# Nanobody binding to a DUF1007 family protein

Target, a DUF1007 family protein from Rhodobacterales: MSHRFWGLLFVVMCLGGPAKAHPHVFVDARTGFIFGTDGQLEALRISWTYDEFTTLILFESLNLDFDGDGQFNDADRAAVIDGETNWDPEYKGDVYLEVAGQDYPLGRPEAAAVTLESNQVEVSFDLLMSQPVRIEGATAFLRLYDPVFFYAYAILPAKDPIALPEGCQAQIVPFEPNATENALQETLTALGREEAPTQENVGRLFSDEVRLTCG

Starting nanobody, numbered sequentially along the chain: EVQLVESGGGLVQPGGSLRLSCAASRFDKDIKTNYWVRQAPGKGLEWVSEISYDSGTEKYPDSVKGRFTISRDNAKNTLYLQMNSLRPEDTAVYYCAARVRPKRRGPHPSFPVYRGQGTLVTVSS

Here is the predicted structure of the unmutated complex.
């Protein structure tokens, strides 16, 4: 349905929204929490879903149409996984976990997988906690954001949710701006592509979050 | 800010020709690749051509190879698509796009892609 009406949605978008610099890329994201048998949080599962246009350009950048097959095979999947998860050492995948007011370091992508559905690529991977952590008596906040607000993430409900331990609950809390944040966003929208925001970590201010509580 | 504006679409008879233009409001020197992408009514997006900024290498799918030619005039910040021997199945909204190098570091092939609003090409007798 939605892709068959691309032209209608596209006409609205094509009829000339103002030229905008930030954010430039929108990603649908899904999240999951992986607990060990001892009840500690051990890993996060993250997926990124790209729209049809981004998916098409990604495939072209990897020369997938030159295979002449037209099918998304294992070599294509491996190329996408490598490109999306072979991060520079400092890059954290725009994924941030805070437990009881403290940022928790996350590992690099593991168990990566790629699917193609409805002309949209979905890349998933697991980020191991540096140390397993107990959530009981505290709230964990999971946010996906680009510090310079070039990418914007919308956190959507998981298609195949990972079961949580009894007593745990995860809630998606969408970003809802106040007047100050609306004014800031207008300033960011006016920035050119080469310009950086003057406020540090500005992308965090516009992020959806997932709140995880146990017990 | 970068804005891409397509022009040159219209109604043409089968076998005819059109030249599409895509002008940038500001030339972005970080551009890696330029594209033409089309969407026929009720269909998905289809890649139509691309040209590499560095090498000038042109690529086409079999559906348009030999009939369409992409070119770029760097001095005018303008991308072109010359379409010859048009067929009814070429009827679509045509978009230009530019893939640019991201400002942040990382192997992340989902680069920022700018695209225009599209221009309609109708091939009908």
């Amino acid at each position: 349905m939605s892709h068959r009406f691309w032209g209608l949605l596209f006409v609205v978008m094509c009829l000339g929204g103002p030229a905008k610099a930030h954010p430039h890329v929108f990603v649908d994201a899904r999240t999951g929490f992986i607990f060990g048998t001892d009840g500690q949080l051990e890993a996060l599962r993250i997926s990124w879903t790209y729209d049809e246009f981004t998916t098409l350009i990604l495939f072209e950048s990897l020369n997938l149409d030159f295979d002449g097959d037209g099918q998304f095979n294992d070599a294509d999947r491996a190329a996408v996984i490598d490109g999306e998860t072979n991060w520079d050492p400092e890059y954290k995948g725009d994924v941030y976990l805070e437990v009881a007011g403290q940022d928790y370091p996350l590992g690099r992508p593991e168990a990566a997988a790629v699917t193609l559905e409805s002309n949209q690529v979905e890349v998933s991977f697991d980020l191991l906690m540096s140390q397993p952590v107990r959530i009981e008596g505290a709230t964990a906040f999971l946010r996906l954001y680009d510090p310079v607000f070039f990418y914007a993430y919308a956190i959507l409900p998981a298609k195949d949710p990972i079961a949580l331990p009894e007593g745990c609950q995860a809630q998606i809390v969408p970003f809802e701006p106040n007047a100050t944040e609306n004014a800031l966003q207008e300033t960011l929208t006016a920035l050119g592509r080469e310009e950086a925001p003057t406020q540090e970590n500005v992308g965090r201010l516009f992020s959806d979050e997932v709140r995880l509580t146990c017990g | 800010e970068v804005q891409l504006v397509e022009s040159g679409g219209g109604l043409v008879q089968p076998g005819g020709s059109l030249r599409l233009s895509c002008a940038a409001s500001r030339f972005d020197k970080d551009i890696k690749t330029n594209y033409w992408v089309r969407q026929a009514p009720g269909k998905g997006l289809e890649w139509v051509s691309e040209i590499s900024y560095d090498s000038g290498t042109e690529k086409y799918p079999d559906s348009v190879k030999g009939r369409f030619t992409i070119s770029r005039d760097n001095a005018k910040n303008t991308l072109y698509l010359q379409m010859n021997s048009l067929r009814p199945e070429d009827t679509a909204v045509y978009y230009c796009a530019a893939r640019v190098r991201p400002k942040r570091r990382g192997p992340h092939p989902s680069f920022p892609v700018y695209r225009g609003q599209g221009t309609l090409v109708t091939v009908s007798s």

All structures and binding effects here are computed rather than measured.

## The late CDR3 loop and CDR2

Design 1, the K59->Y/F111->I/Y114->T variant, is predicted to bind far less tightly than the starting nanobody, which remains the baseline. Originally, binder K59 hydrogen-bonds to target N63, F111 grazes target Y151, and Y114 rests against target H24 and R193. The variant cannot be placed reliably, so its contacts offer no explanation.

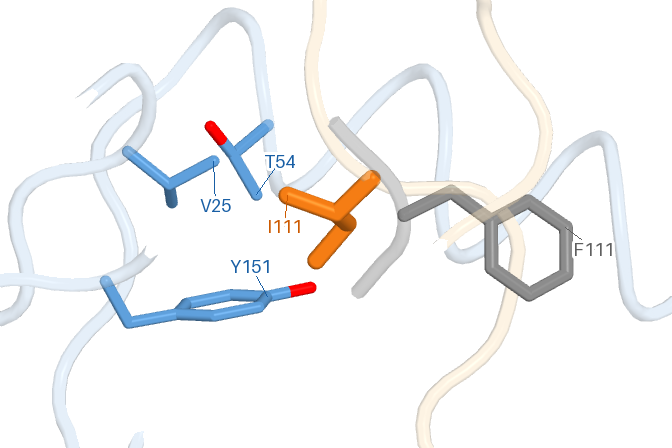
F111->I near target V25, T54 and Y151, with the old side chain gray, the new one orange and target residues blue. These views use one predicted model apiece and draw its polar contacts as dashes; a bond that most other predictions lack is treated as absent in the text.

Design 2 makes H108->P/P112->M, and predicted binding improves. Binder H108 lies against target Y91 and shares a backbone hydrogen bond with target G83. In the shifted pose, P108 nestles among target V27, W48, Y50 and Y153, a largely aromatic pocket that plausibly suits proline's nonpolar ring. Binder position 112 moves from target F150 to R193. Neither replacement is tested alone, and both enter the baseline.

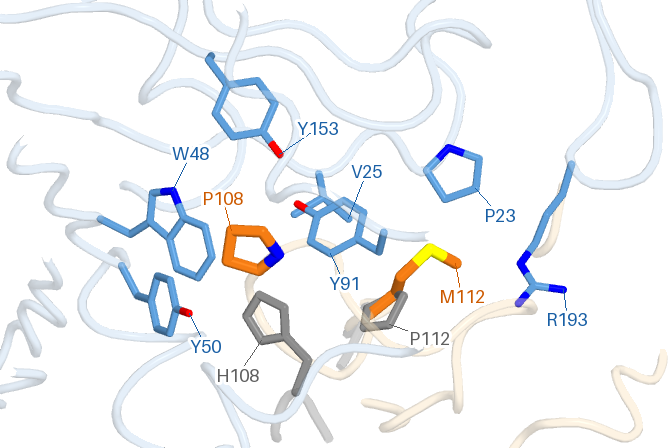
H108->P/P112->M near target W48, Y50, Y153 and R193, with the old binder overlaid on the new pose.

## The middle of CDR3 and position 59

With R104->Y/S110->G in design 3, the complex is expected to be about as stable as before. Binder position 104 trades a salt bridge with target D146 for packing against target V148 and A196 and a hydrogen bond to the latter's backbone. Glycine gives up serine's hydrogen bonds to target E84. Gains and losses may cancel, and the baseline stays.

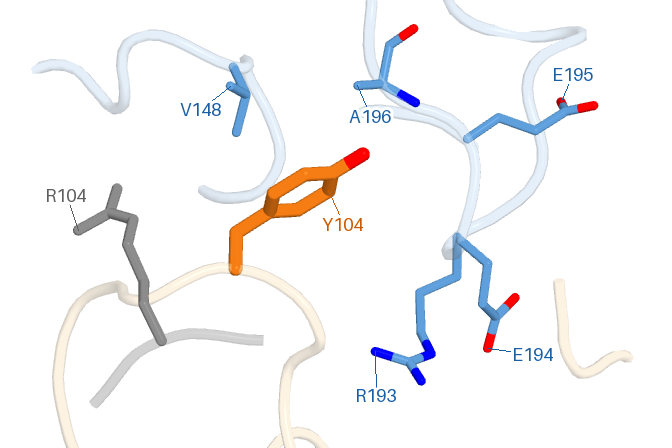
R104->Y near target V148 and A196, with the binders overlaid.

Design 4, K59->S/P109->I/F111->S, is predicted to bind less avidly and is dropped. The pose shifts, and binder position 109 leaves target V25, Y50 and T54 for L58 and L62. Binder S111 reaches target Y151 but no longer covers target I57 and L58 as phenylalanine does. Uncovering these hydrophobic helix residues may contribute to the loss.

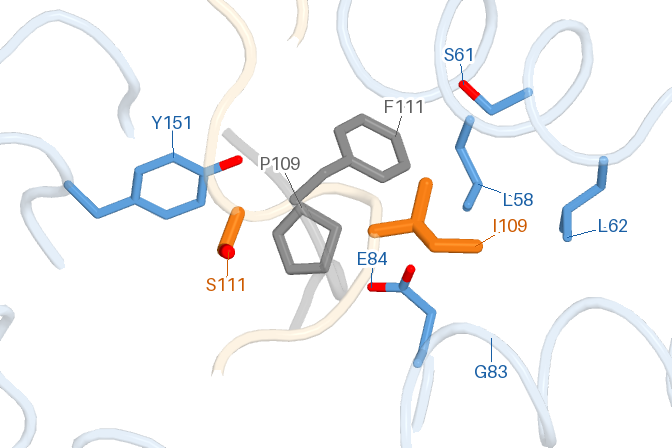
P109->I/F111->S near target L58, L62 and Y151, with the binders overlaid.

After G106->I/P107->M/P109->I in design 5, predicted affinity is about the same, so the baseline stands. Binder I106 meets target D88, and M107 keeps proline's contacts with target Y91 and Y151. Binder I109 again reaches target L58 and L62, adding backbone hydrogen bonds to target G83 and E84 that may offset contacts lost as the pose shifts.

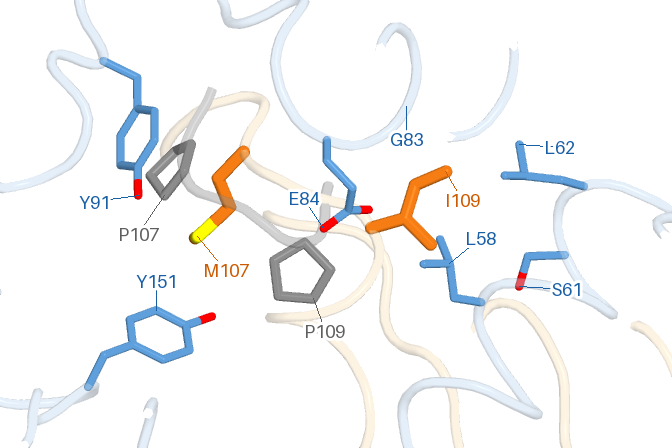
P107->M/P109->I near target L58, L62, Y91 and Y151, with the binders overlaid.

In design 6, K59->P/K103->S/P107->I appears to leave the modelled nanobody worse at binding, and is not kept. Binder K59 and K103 have only faint contacts to lose, and I107 still meets target Y91 and Y151. The cost may be indirect, since binder L45 loses its backbone hydrogen bond to target E52 and binder R99 leaves target I57, though design 5 tolerates both losses.

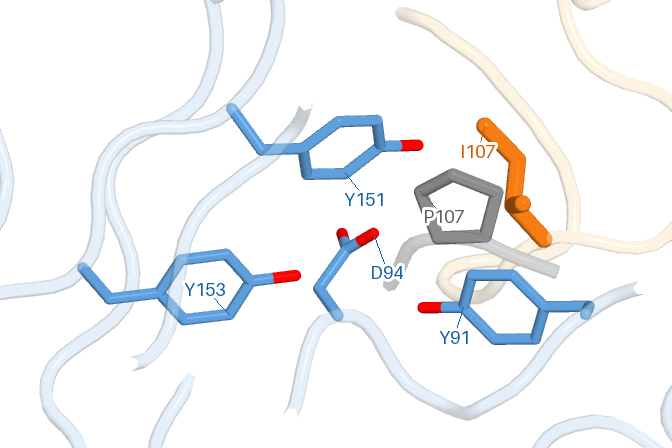
P107->I near target Y91, D94, Y151 and Y153.

Design 7, the R105->Y/P109->L variant, is predicted to bind about as tightly as the baseline, which stays. Binder Y105 lies against target D88 and E90, replacing arginine's hydrogen bonds to target D82, N86 and D88. Binder L109 settles by target L58, L62 and G83, apparently exchanging one hydrophobic patch for another.

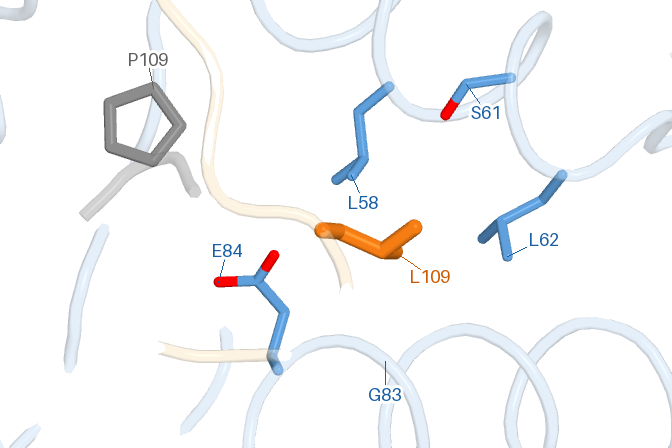
P109->L near target L58, L62 and G83, with the binders overlaid.

Design 8 makes R104->T/P109->G, and predicted binding holds steady, leaving the baseline unchanged. Threonine loses the salt bridge to target D146, and glycine makes no lasting contact. Neither original side chain seems essential, though new contacts, including a backbone hydrogen bond from binder F111 to target Y151, may compensate.

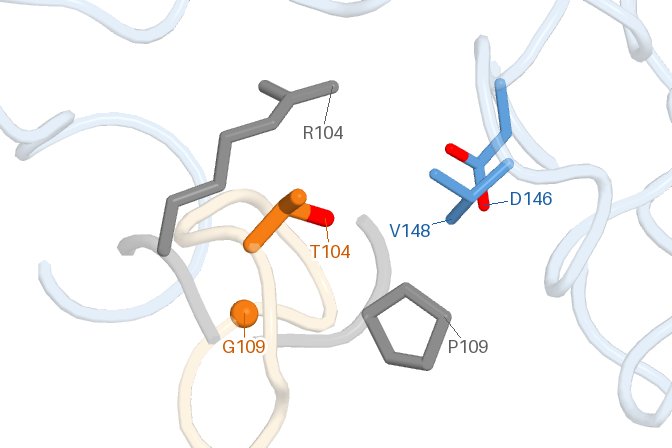
R104->T/P109->G with target D146 and V148, the binders overlaid.

With G106->L/P109->L/S110->G in design 9, the complex is expected to be about as stable, and the baseline stays. Binder L106 only brushes target Y91, while G110 loses the hydrogen bonds to target E84. Here binder L109 keeps target Y50 and T54 and adds L58, so leucine may stand in for proline.

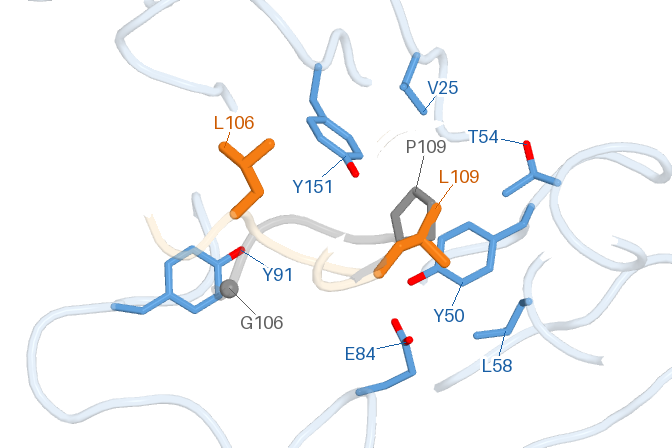
G106->L/P109->L near target Y50, T54, L58 and Y91.

## CDR1 and the target helix

Design 10, Y35->L/P107->W/P109->I, is predicted to bind less avidly and is dropped. Binder L35 still touches target I57, W107 still meets target Y91 and Y151, and I109 repeats its contacts from design 5. That comparison casts suspicion on the lost ring at 35 or the bulk at 107, without separating them.

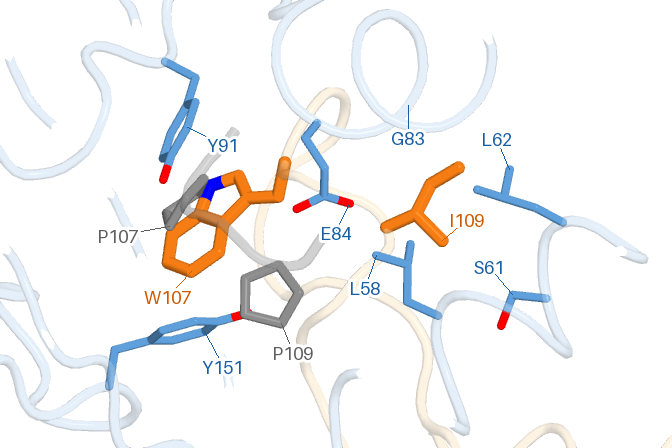
P107->W/P109->I near target L58, L62, Y91 and Y151, with the binders overlaid.

After R26->T/Y35->F in design 11, predicted affinity is lower, and the baseline stands. Threonine removes binder R26's salt bridge with target E194, while F35 keeps target I57 and adds E60. The lost positive charge may matter because binder D28 and D30 also start out near the acidic target E194, but tyrosine's missing hydroxyl could contribute too.

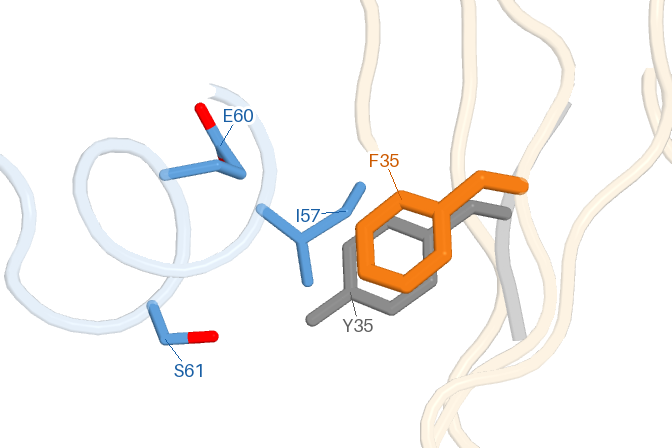
Y35->F near target I57, E60 and S61.

## CDR3 and the surrounding target loops

In design 12, R104->P/R105->D/P109->L leaves the modelled nanobody no better or worse at binding, and is not kept. The arginines' salt bridge and hydrogen bonds disappear, and leucine meets target L58, L62 and G83. In the shifted pose, binder K103 forms salt bridges with target D94 and D146, perhaps taking over R104's role.

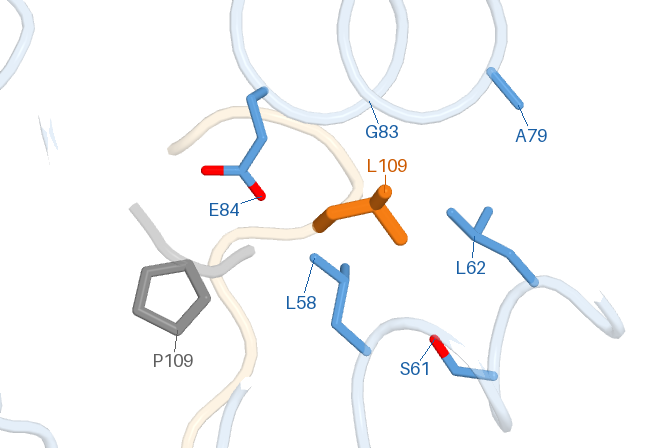
P109->L near target L58, L62, A79 and G83, with the binders overlaid.

Design 13, the R101->G/G106->Y variant, is predicted to bind about as tightly as the baseline, which stays. Binder position 101 loses its backbone hydrogen bond to target R193, while Y106 reaches target V148 and F150. The pose shifts and binder P108 parts from target Y50 and Y153, possibly cancelling the new packing.

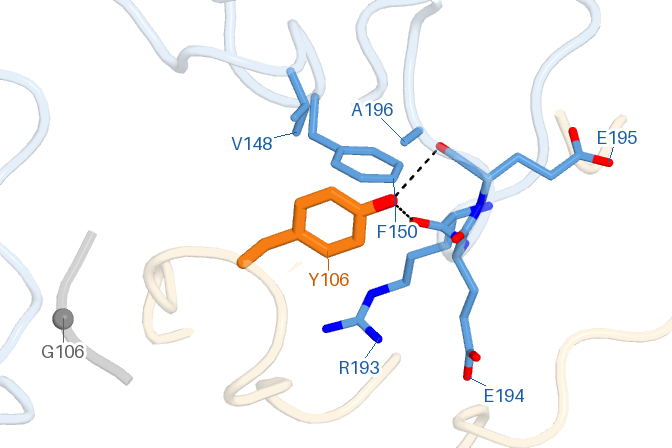
G106->Y near target V148 and F150, with the binders overlaid.

Design 14 makes R101->S/R105->K/F111->Y, and predicted binding holds steady, so nothing carries forward. Serine also loses the bond to target R193, and lysine lies against the acidic target D88 and E90. Binder Y111 leaves target I57 and L58 for a backbone hydrogen bond to target Y151, suggesting that losing this helix packing can be offset.

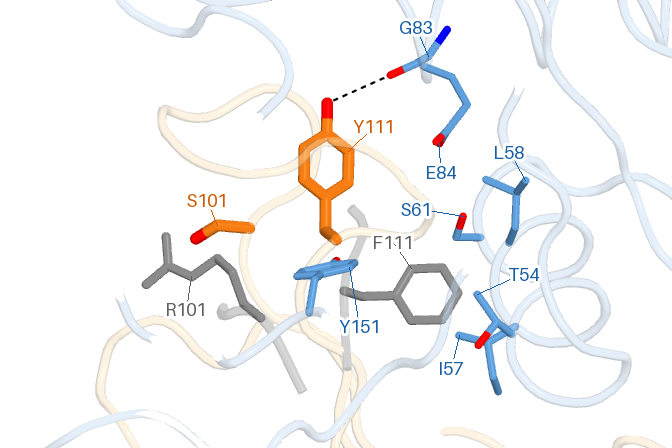
R101->S/F111->Y with target I57, L58 and Y151.

With K103->Y/R105->D/M112->V in design 15, the complex is expected to be more stable, and all three replacements enter the baseline. Binder K103 only skims target R193 and E194, whereas Y103 rests against target F150. As the pose shifts, binder position 112 leaves target R193 for H24, V25 and F150. Binder D105 merely grazes target D88. Nonpolar packing around target F150 is a plausible source of the gain, though no replacement is isolated.

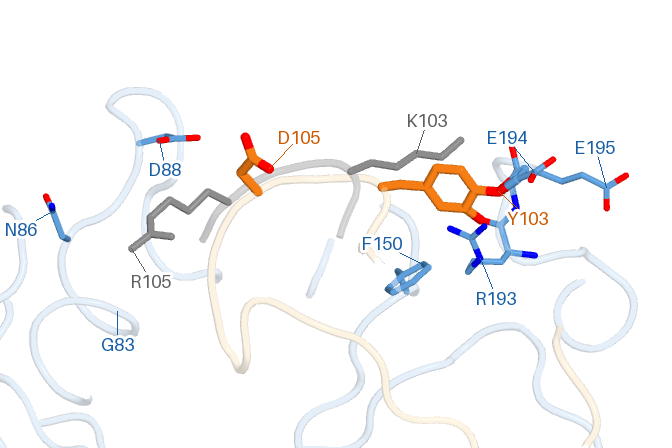
K103->Y/R105->D near target D88, F150, R193 and E194.

## The whole interface

Design 15 is the best overall, carrying H108->P/K103->Y/R105->D/P112->V relative to the start. It is predicted to bind far better than the starting nanobody, with moderate confidence in the modelled interface.

Final nanobody: EVQLVESGGGLVQPGGSLRLSCAASRFDKDIKTNYWVRQAPGKGLEWVSEISYDSGTEKYPDSVKGRFTISRDNAKNTLYLQMNSLRPEDTAVYYCAARVRPYRDGPPPSFVVYRGQGTLVTVSS

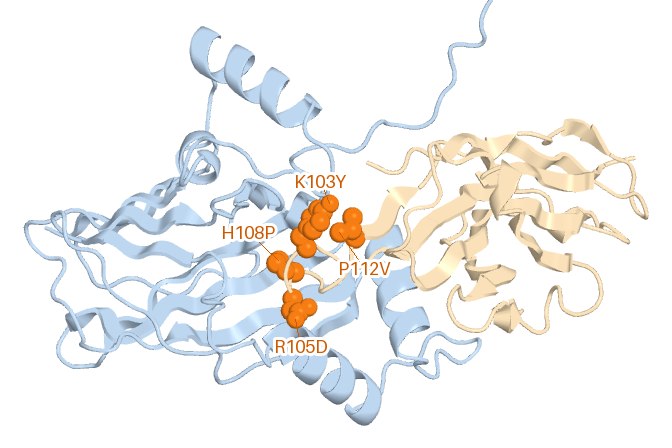
The final complex, with the target pale blue, the binder pale orange and side chains that differ from the start as orange spheres.

The predictions favor compact nonpolar side chains in CDR3: P108 in the pocket of target V27, W48, Y50, Y151 and Y153, and V112 alongside the aromatic Y103 at target F150. Hydrophobic and aromatic binder residues Y35, V37, L45, W47, F111 and V113 cover the target helix around F53, L56 and I57. Complementary charges pair binder R26 with target E194, and binder D28 and D30 with target R193.

Binder positions 101, 104 to 106, 109 and 110 tolerate varied side chains, and new contacts there often bring no net predicted gain. The predictions favor keeping binder R26, Y35 and K59, and avoiding a nonaromatic residue at 111 or isoleucine or tryptophan at 107, although each caution rests on replacements made in combination.